Mutating an antibody Fv against ribosomal protein uL24

The target, large ribosomal subunit protein uL24 from Chlamydiia: MDNKPSGSKKIRQGDTVVAIAGNSRGQIGTVQSCKGDRVIVQGLNVRKKHVKRSQEAPKGRIVEIERPIHISNLKVCVEGETTAKLKVRTNEQGHRQFVYHKDDQEVVYRSVKKPK

The starting antibody Fv: VH: QVQLVESGGGVVRPGRSLRLSCAASGFTFSAYRMNWVRQAPGKGLEWVAYIFSVVDLIYYRDSVKGRFTISRDDSKNTLYLQMNSLRTEDTAVYYCARLPINYGGPVKPSLQDAVWGLGTTVTVSS VL: DIVMTQSPLSLSVTPGEPASISCRSSQSLLRSNGNTYLDWYLQKPGHSPQLLIYLVSNRASGVPDRFSGSGSGTEYTLKISRVEAEDVGVYYCMQRSHEPYTFGQGTKLEIK

Predicted starting complex, target first:
């Protein structure tokens, strides 16, 4: 009877995701941060940016920066390189967990909340 | 038991075609990118192609692009390699392979195994 | 294409002695996600390849701890602390950081 995960809560820091559209399609990475529906994934959607001169870089330099990816262009990798739709279930101990359907079973992906 | 079994090899003349099959068992086949790797007699390993169905990506080495077609049927747990316009330099043992998967973050040991078949021999000669 | 160059291409080792195999890539194998996709395989005579090391330094399941991997950037090393008779075969480094995936030429290890 559990709810479907809403918004950015089904993708969070530490999840492994694959880009399903755009210039990063087929690339897989670890989520670094989420703000609303915008997600930073390590190594995905990388663009070059010119960094102004400073003490550490007197001539300036070009660095690579991950640009945000809209959450609709990402899927969570739950097993191998495959994806699944996540649902929320409450276990016997009252903890909320993300689960997905595999064959004839529901399988736990992870807890909804980060472990302390 | 995790297993890959190749079949379909044989002896053919240049310009002919062969279709290789790889039957997978013991793992969720559809969850993995699958590869073909070949080894010419007395030579080293050479990667040929992979197929990553989740995002409809296929890559080939340049020397086979346009002649070879990799495909899979996840309902049959089977990987295919259609080899057209065969050349003598395509002579090799062809392996079906599942390679390790890692994306960053904590390593999951269950994703880091590699599985290779025993290979099927293709000989292209006049 | 990334060229993987192994050295030596052949070595003969007395049982119980160490062995070291180097692998050089024509460009860095470090991906922007922080991983370096460099694996080592052993192909024993008459067999298909078997995984020894993944991601530079991680031993695959069932691989003895006498095997170790190291390296970064463009230079990688496989070490065997004490060679045993079962270690005979051809060793390959393999990169999967960039398509097409490429292997080194192989290093044949023999027992003296």
């Amino acid at each position: 009877m559990d709810n479907k995960p809403s918004g950015s809560k089904k993708i969070r820091q530490g999840d492994t995701v694959v880009a399903i559209a755009g210039n990063s399609r087929g690339q897989i990475g670890t989520v670094q941060s989420c703000k609303g529906d915008r997600v930073i994934v390590q190594g995905l959607n990388v663009r070059k940016k010119h960094v102004k001169r400073s003490q550490e870089a007197p001539k300036g330099r070009i660095v690579e920066i991950e640009r945000p990816i809209h959450i609709s262009n990402l899927k969570v990798c739950v097993e191998g390189e495959t994806t699944a739709k996540l649902k929320v279930r409450t276990n016997e101990q009252g903890h909320r967990q993300f689960v997905y359907h595999k064959d004839d079973q529901e399988v736990v992906y992870r807890s909804v909340k980060k472990p302390k | 038991q995790v297993q890959l079994v190749e079949s379909g090899g044989g002896v053919v003349r240049p310009g002919r075609s062969l279709r290789l099959s790889c039957a997978a068992s013991g793992f969720t086949f559809s969850a993995y990118r699958m590869n073909w790797v070949r080894q010419a007699p007395g030579k080293g390993l050479e990667w040929v192609a992979y197929i990553f169905s989740v995002v409809d990506l296929i890559y080939y080495r340049d020397s086979v692009k346009g002649r070879f077609t990799i495909s899979r049927d996840d309902s049959k747990n089977t990987l295919y390699l259609q080899m057209n316009s065969l050349r003598t330099e395509d002579t090799a043992v062809y392996y079906c392979a599942r390679l390790p998967i890692n994306y960053g973050g904590p390593v999951k040991p269950s994703l880091q195994d590699a599985v290779w078949g025993l290979g099927t021999t293709v000989t292209v000669s006049s | 294409d990334i060229v993987m160059t192994q050295s030596p291409l052949s070595l003969s080792v007395t049982p119980g002695e160490p062995a070291s195999i180097s692998c050089r890539s024509s460009q860095s194998l470090l991906r922007s996600n922080g991983n370096t996709y460099l694996d080592w395989y052993l192909q024993k005579p008459g067999h298909s390849p078997q995984l020894l090391i993944y991601l530079v330094s991680n031993r695959a399941s069932g691989v003895p701890d006498r095997f170790s991997g190291s390296g970064s950037g463009t230079e990688y090393t496989l070490k065997i602390s004490r060679v045993e008779a079962e270690d005979v075969g051809v060793y390959y480094c393999m990169q999967r950081s960039h398509e097409p995936y490429t292997f080194g030429q192989g290093t044949k290890l023999e027992i003296k």

Antibody residues carry the prefix H: (heavy chain) or L: (light chain), and residues without a prefix belong to the target. Numbering is sequential along each chain. All structures and binding effects described here are computed, not measured.

The site combines several strands of the target with nearby loops, one of which includes Glu79 to Thr83. In the starting model, H:Arg33 forms a salt bridge with Glu81, while H:Phe52, H:Ile101 and H:Tyr103 pack against that same glutamate. H:Val55 and H:Leu57 lie along Arg25 and Gly26, and the light chain reaches Gln42 and Gly43. Each step starts from the best design so far and is compared with it.

If H:N102R is made, would you expect a stronger or weaker binder? Weaker, by prediction. H:Asn102 sits in CDR-H3 without a lasting contact to the target, and with arginine there the antibody cannot be placed reliably. The contacts do not explain the loss, and the starting design stays.

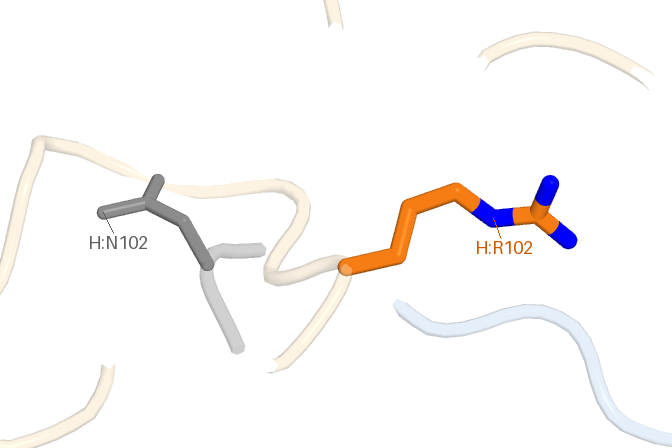
H:N102R, with the old side chain in gray and the new one in orange; target residues, blue in the close-ups, are too distant to appear here. Only one of the repeated predictions is pictured each time, with dashes for its possible hydrogen bonds; some don't hold up in repeat predictions, and the text doesn't count them.

True or false: the H:F52Y variant is predicted to bind less tightly than the best design so far. False; computed binding is roughly equal. In CDR-H2, H:Phe52 rests against Val18, Gly26 and Glu81. Tyrosine keeps the latter two contacts and adds a hydrogen bond to the Glu81 backbone, but the Val18 contact disappears, as does a bond from H:Tyr103 to the Gly80 backbone. Gain and loss may cancel, and the mutation is not kept.

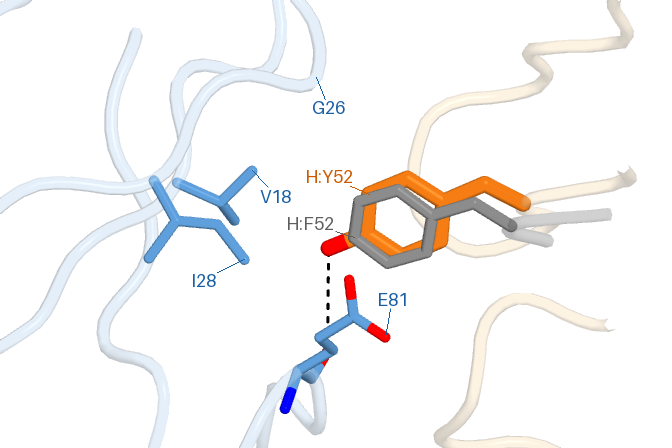
H:F52Y with Val18, Gly26, Ile28 and Glu81 of the target.

Is H:V54F likely to harm binding? Yes, it is predicted to be harmful. H:Val54 in CDR-H2 only grazes Glu81, Thr82 and Thr83, and the phenylalanine variant gives no dependable model of the complex. The space beside this loop may be too small for an aromatic ring. Valine remains.

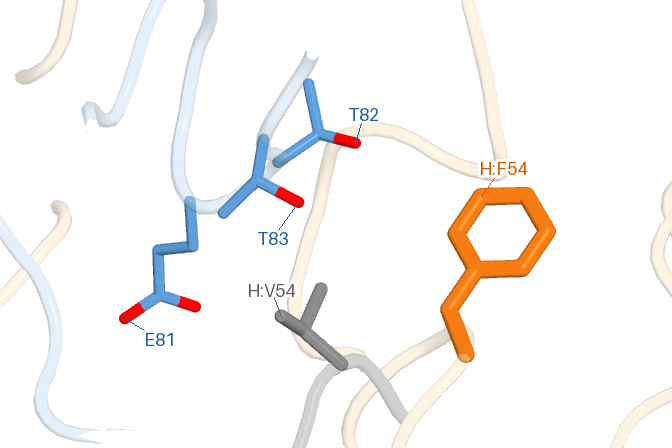
H:V54F beside target residues Glu81, Thr82 and Thr83.

Does L:S32T sacrifice binding strength? No, predicted strength is preserved. Serine and threonine both carry a hydroxyl, and at this CDR-L1 position both hydrogen-bond to the Gly43 backbone. Threonine also leans on Val46. Elsewhere, H:Val55 replaces H:Leu57 in packing against Arg25, and H:Tyr103 loses its bond to Gly80. With no net advantage, the starting design stands.

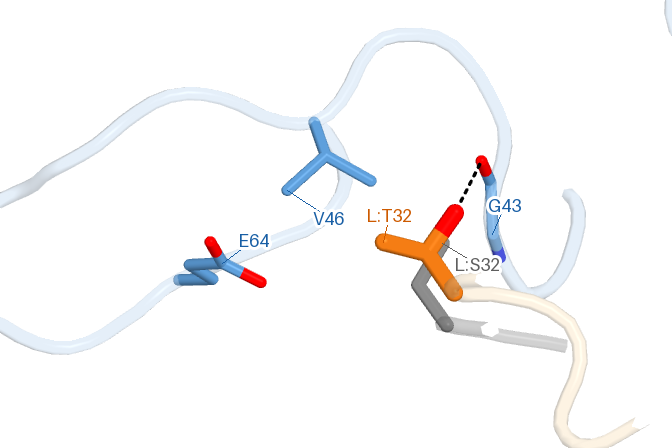
L:S32T with target residues Gly43, Val46 and Glu64.

Would you call the result of H:Y32R/H:V55Q/H:Y103L a stronger or weaker binder? Weaker, in the prediction. H:Tyr32 in CDR-H1 only brushes Gly80 and Glu81, but H:Val55 in CDR-H2 packs against Ile20 and Gly26 and bonds to Arg25 through its backbone. H:Tyr103 in CDR-H3 spans Thr16, Ile28, Gly80 and Glu81, hydrogen-bonding to the backbone of the last two. The variant has no trustworthy bound arrangement and is dropped. Losing the ring and hydroxyl of H:Tyr103 is a plausible cause, though the three effects cannot be separated.

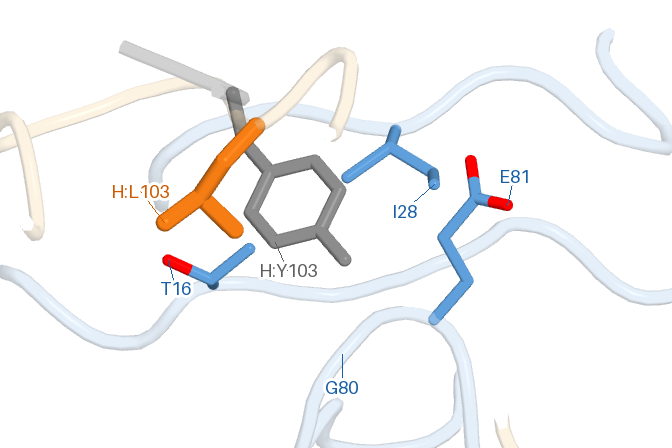
H:Y103L with target residues Thr16, Ile28, Gly80 and Glu81.

True or false: L:N33Q gives looser predicted binding than the best design so far. False; modelled binding is tighter. In CDR-L1, L:Asn33 uses its backbone to hydrogen-bond with Gln42, whereas glutamine, one methylene longer, lies against Gly43. The heavy chain's contacts change too: H:Thr28 gains packing with Glu79 and a hydrogen bond to Lys102, and H:Tyr103 leaves Gly80 and meets Gly29. The benefit may therefore come from a small shift of the whole Fv. L:N33Q is carried forward.

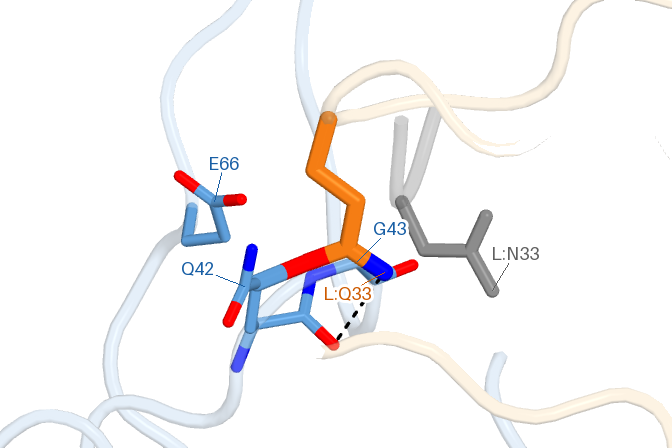
L:N33Q with target residues Gln42, Gly43 and Glu66.

Is H:F52Y/H:L57T/H:I101F likely to be harmful to binding? Yes, the predicted harm is large. Beforehand, H:Phe52 contacts Gly26 and Glu81, H:Leu57 in CDR-H2 lies against Arg25, and H:Ile101 in CDR-H3 covers Gly80 and Glu81. Afterward, the antibody's position is uncertain. Tyrosine alone is tolerated in the starting design, so suspicion falls on the shorter threonine, the bulkier phenylalanine or the combination. The set is discarded.

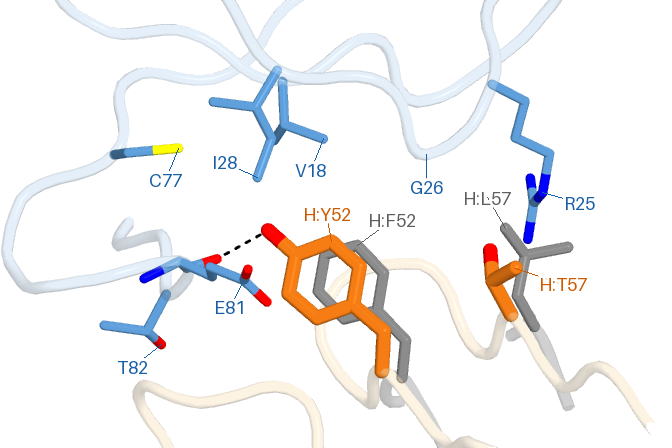
H:F52Y/H:L57T with target residues including Val18, Arg25, Gly26 and Glu81.

Does H:P106Y give up binding strength? Yes, computed strength falls sharply. H:Pro106 in CDR-H3 makes only glancing contact with Thr30 and Gln42, and no reliable complex emerges with tyrosine. Proline restricts the backbone, so it may hold the loop in a useful shape; alternatively, the large ring may not fit. Proline is retained.

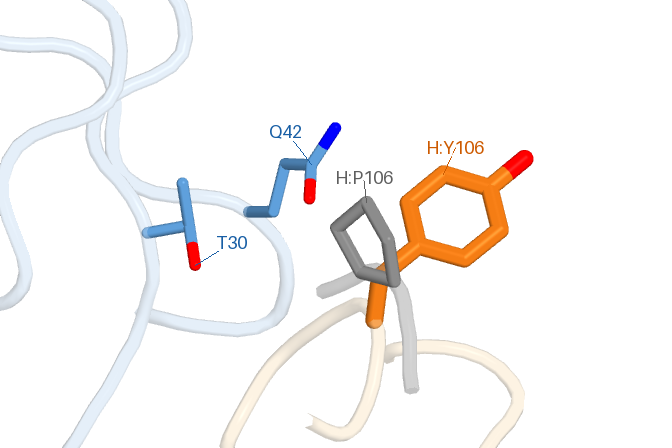
H:P106Y near target residues Thr30 and Gln42.

If H:T28S/H:F52Q/H:I101S is made, is the expected binder stronger or weaker? Much weaker, by prediction. H:Thr28 in CDR-H1 hydrogen-bonds to Glu79 and Lys102, while H:Phe52 and H:Ile101 both press against Glu81. The variant cannot be positioned with confidence. Every replacement removes nonpolar surface, which probably costs packing around this loop, but no single one can be blamed. None is kept.

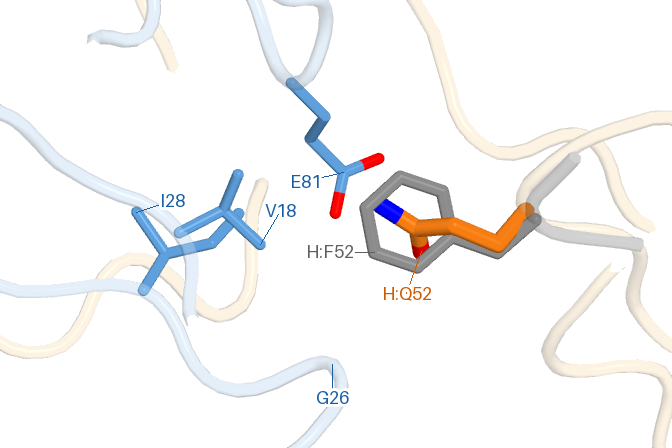
H:F52Q with target residues Val18, Gly26, Ile28 and Glu81.

True or false: H:F52Y, now made on top of L:N33Q, is predicted to bind less tightly than the best design so far. False; it is predicted to bind more tightly. In this background, phenylalanine packs only against Gly26 and Glu81. Tyrosine keeps both, adds Val18 and hydrogen-bonds to the Glu81 backbone, while the H:Gly104 backbone gains a bond to Thr30. The mutation that merely trades contacts in the starting design adds them here, which may explain the different outcome. H:F52Y joins L:N33Q.

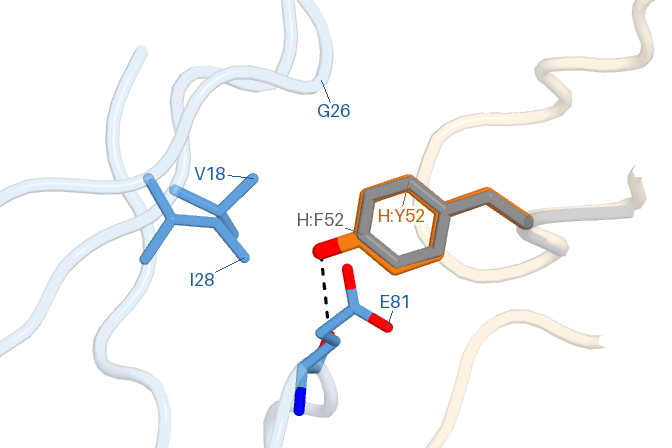
H:F52Y among target residues Val18, Gly26, Ile28 and Glu81.

Is H:L57R/H:G104K/L:S32N likely to hurt binding? Yes, and severely, according to the prediction. H:Leu57 now just skims Arg25 and Gly26, H:Gly104 in CDR-H3 pairs backbone to backbone with Ile28 and Thr30, and L:Ser32 bonds to Gly43 and touches Val46. No dependable bound structure is found for the variant. Lysine could disrupt the close backbone pairing, and arginine would put positive charge beside Arg25, but neither effect is tested alone. The best design so far is unchanged.

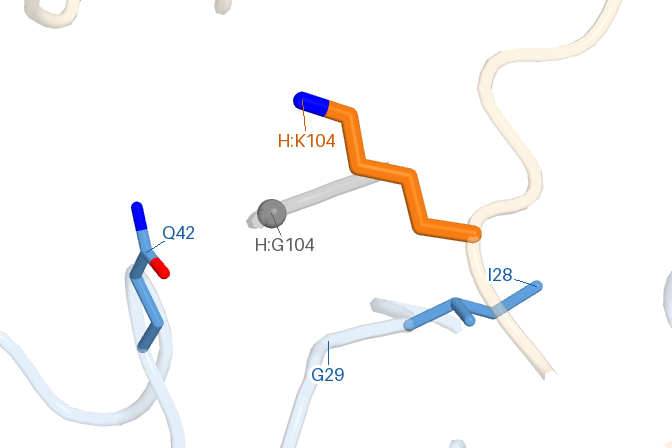
H:G104K with target residues Ile28, Gly29 and Gln42.

Does H:D56N/H:N102R/L:R96Y sacrifice binding strength? No, predicted strength improves. Before and after, H:56 in CDR-H2 only grazes Arg25, H:102 only grazes Ile28, and L:96 in CDR-L3 has no persistent target contact. Nearby, H:Leu111 takes over from H:Ile101 against Gly80. These contacts do not explain the gain. H:N102R is unfavorable alone in the starting design, so here it may be either helpful or simply outweighed. All three mutations are carried forward.

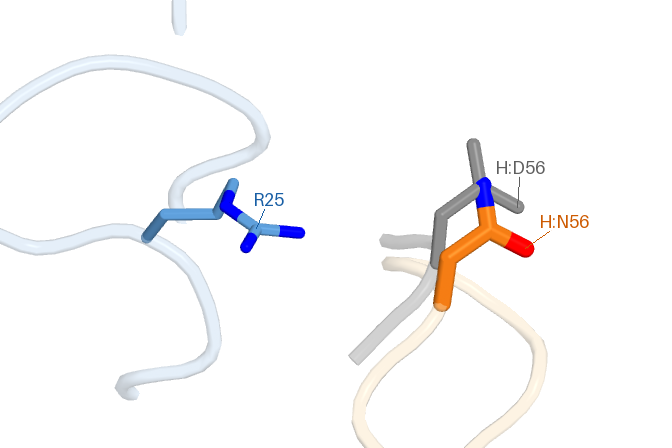
H:D56N beside target residue Arg25.

With H:G105S, would you expect a stronger or weaker binder? Far weaker, as modelled. H:Gly105 in CDR-H3 lies lightly against Thr30 and Gln42, and the serine variant has no well-defined placement. Glycine can adopt backbone angles that other residues disfavor, and the loop may need that freedom next to the hydrogen bonds of H:Gly104. Glycine stays.

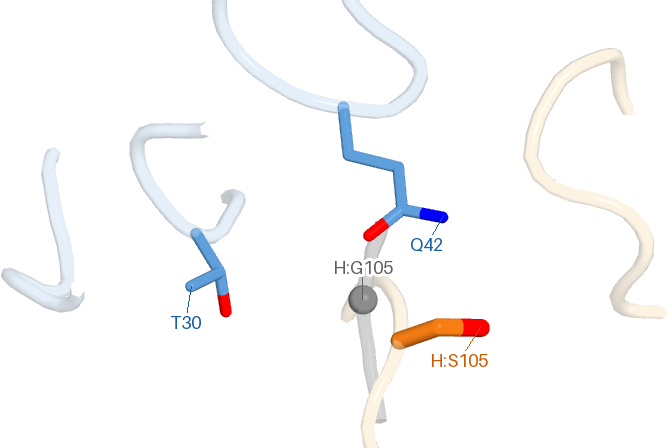
H:G105S near target residues Thr30 and Gln42.

True or false: the H:A31G variant is expected to bind less tightly than the best design so far. False; its computed binding is tighter. H:Ala31 in CDR-H1 packs against Glu79 and shares a backbone hydrogen bond with Glu81, whereas glycine only brushes Glu81 and Thr82. H:Thr28 also lets go of Glu79, and H:Arg33 loses packing with Glu81 while keeping the salt bridge. In return, H:Tyr32 settles against Glu81 and Thr82, and H:Arg33 bonds to the Gly26 backbone. Removing the methyl group may let these neighbors seat better. The mutation is kept.

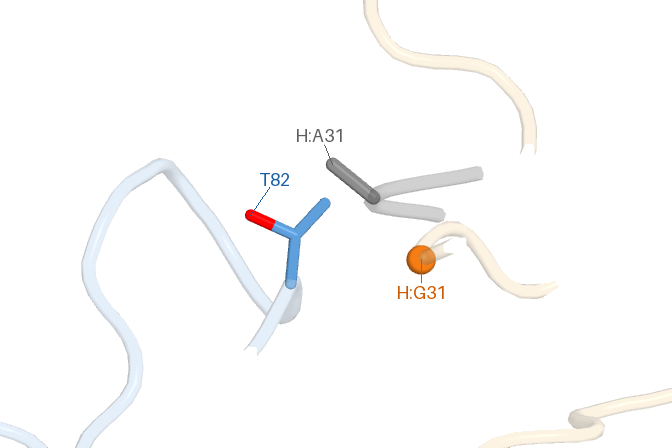
H:A31G beside target residue Thr82.

The best design overall carries H:A31G/H:F52Y/H:D56N/H:N102R and L:N33Q/L:R96Y. It is predicted to bind far better than the start, although confidence in its modelled interface is moderate.

Its sequence: VH: QVQLVESGGGVVRPGRSLRLSCAASGFTFSGYRMNWVRQAPGKGLEWVAYIYSVVNLIYYRDSVKGRFTISRDDSKNTLYLQMNSLRTEDTAVYYCARLPIRYGGPVKPSLQDAVWGLGTTVTVSS VL: DIVMTQSPLSLSVTPGEPASISCRSSQSLLRSQGNTYLDWYLQKPGHSPQLLIYLVSNRASGVPDRFSGSGSGTEYTLKISRVEAEDVGVYYCMQYSHEPYTFGQGTKLEIK

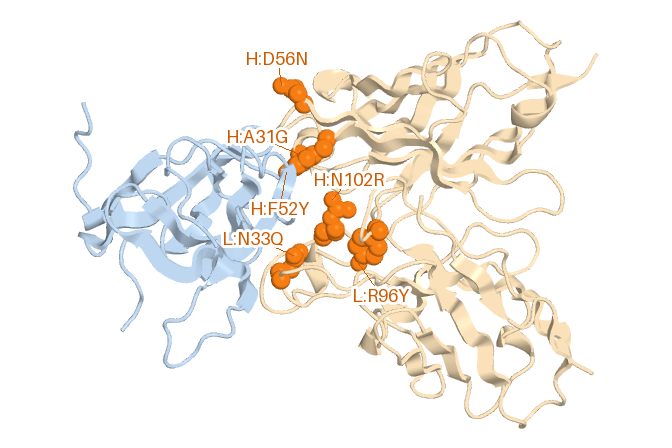
The final complex, with the target in pale blue, the antibody in pale orange and the side chains that differ from the start as orange spheres.

Against this target, the predictions favor a binder that surrounds Glu81. H:Arg33 supplies the opposite charge, H:Tyr32 and H:Ile101 supply packing, and H:Tyr52 both packs and hydrogen-bonds to the backbone, an advantage that appears once L:Gln33 is present. Glycine at H:31 seems to help its neighbors engage. Beside this center, the nonpolar H:Val55 and H:Leu57 together cover Ile20, Arg25 and Gly26, and the compact H:Val54 meets Thr83.

Along the strand from Ile28 to Thr30, the favored design uses the ring and hydroxyl of H:Tyr103 and the backbone of H:Gly104, followed by glycine and proline that probably shape the loop. On the light chain, serine or threonine suits L:32 near Val46, and glutamine suits L:33 against Gly43. The predictions argue against aromatic bulk at H:54 or H:106 and against even a serine at H:105. They also disfavor the combinations that replace H:Leu57, H:Ile101, H:Tyr103 or H:Gly104, though the cost of each replacement alone remains unknown.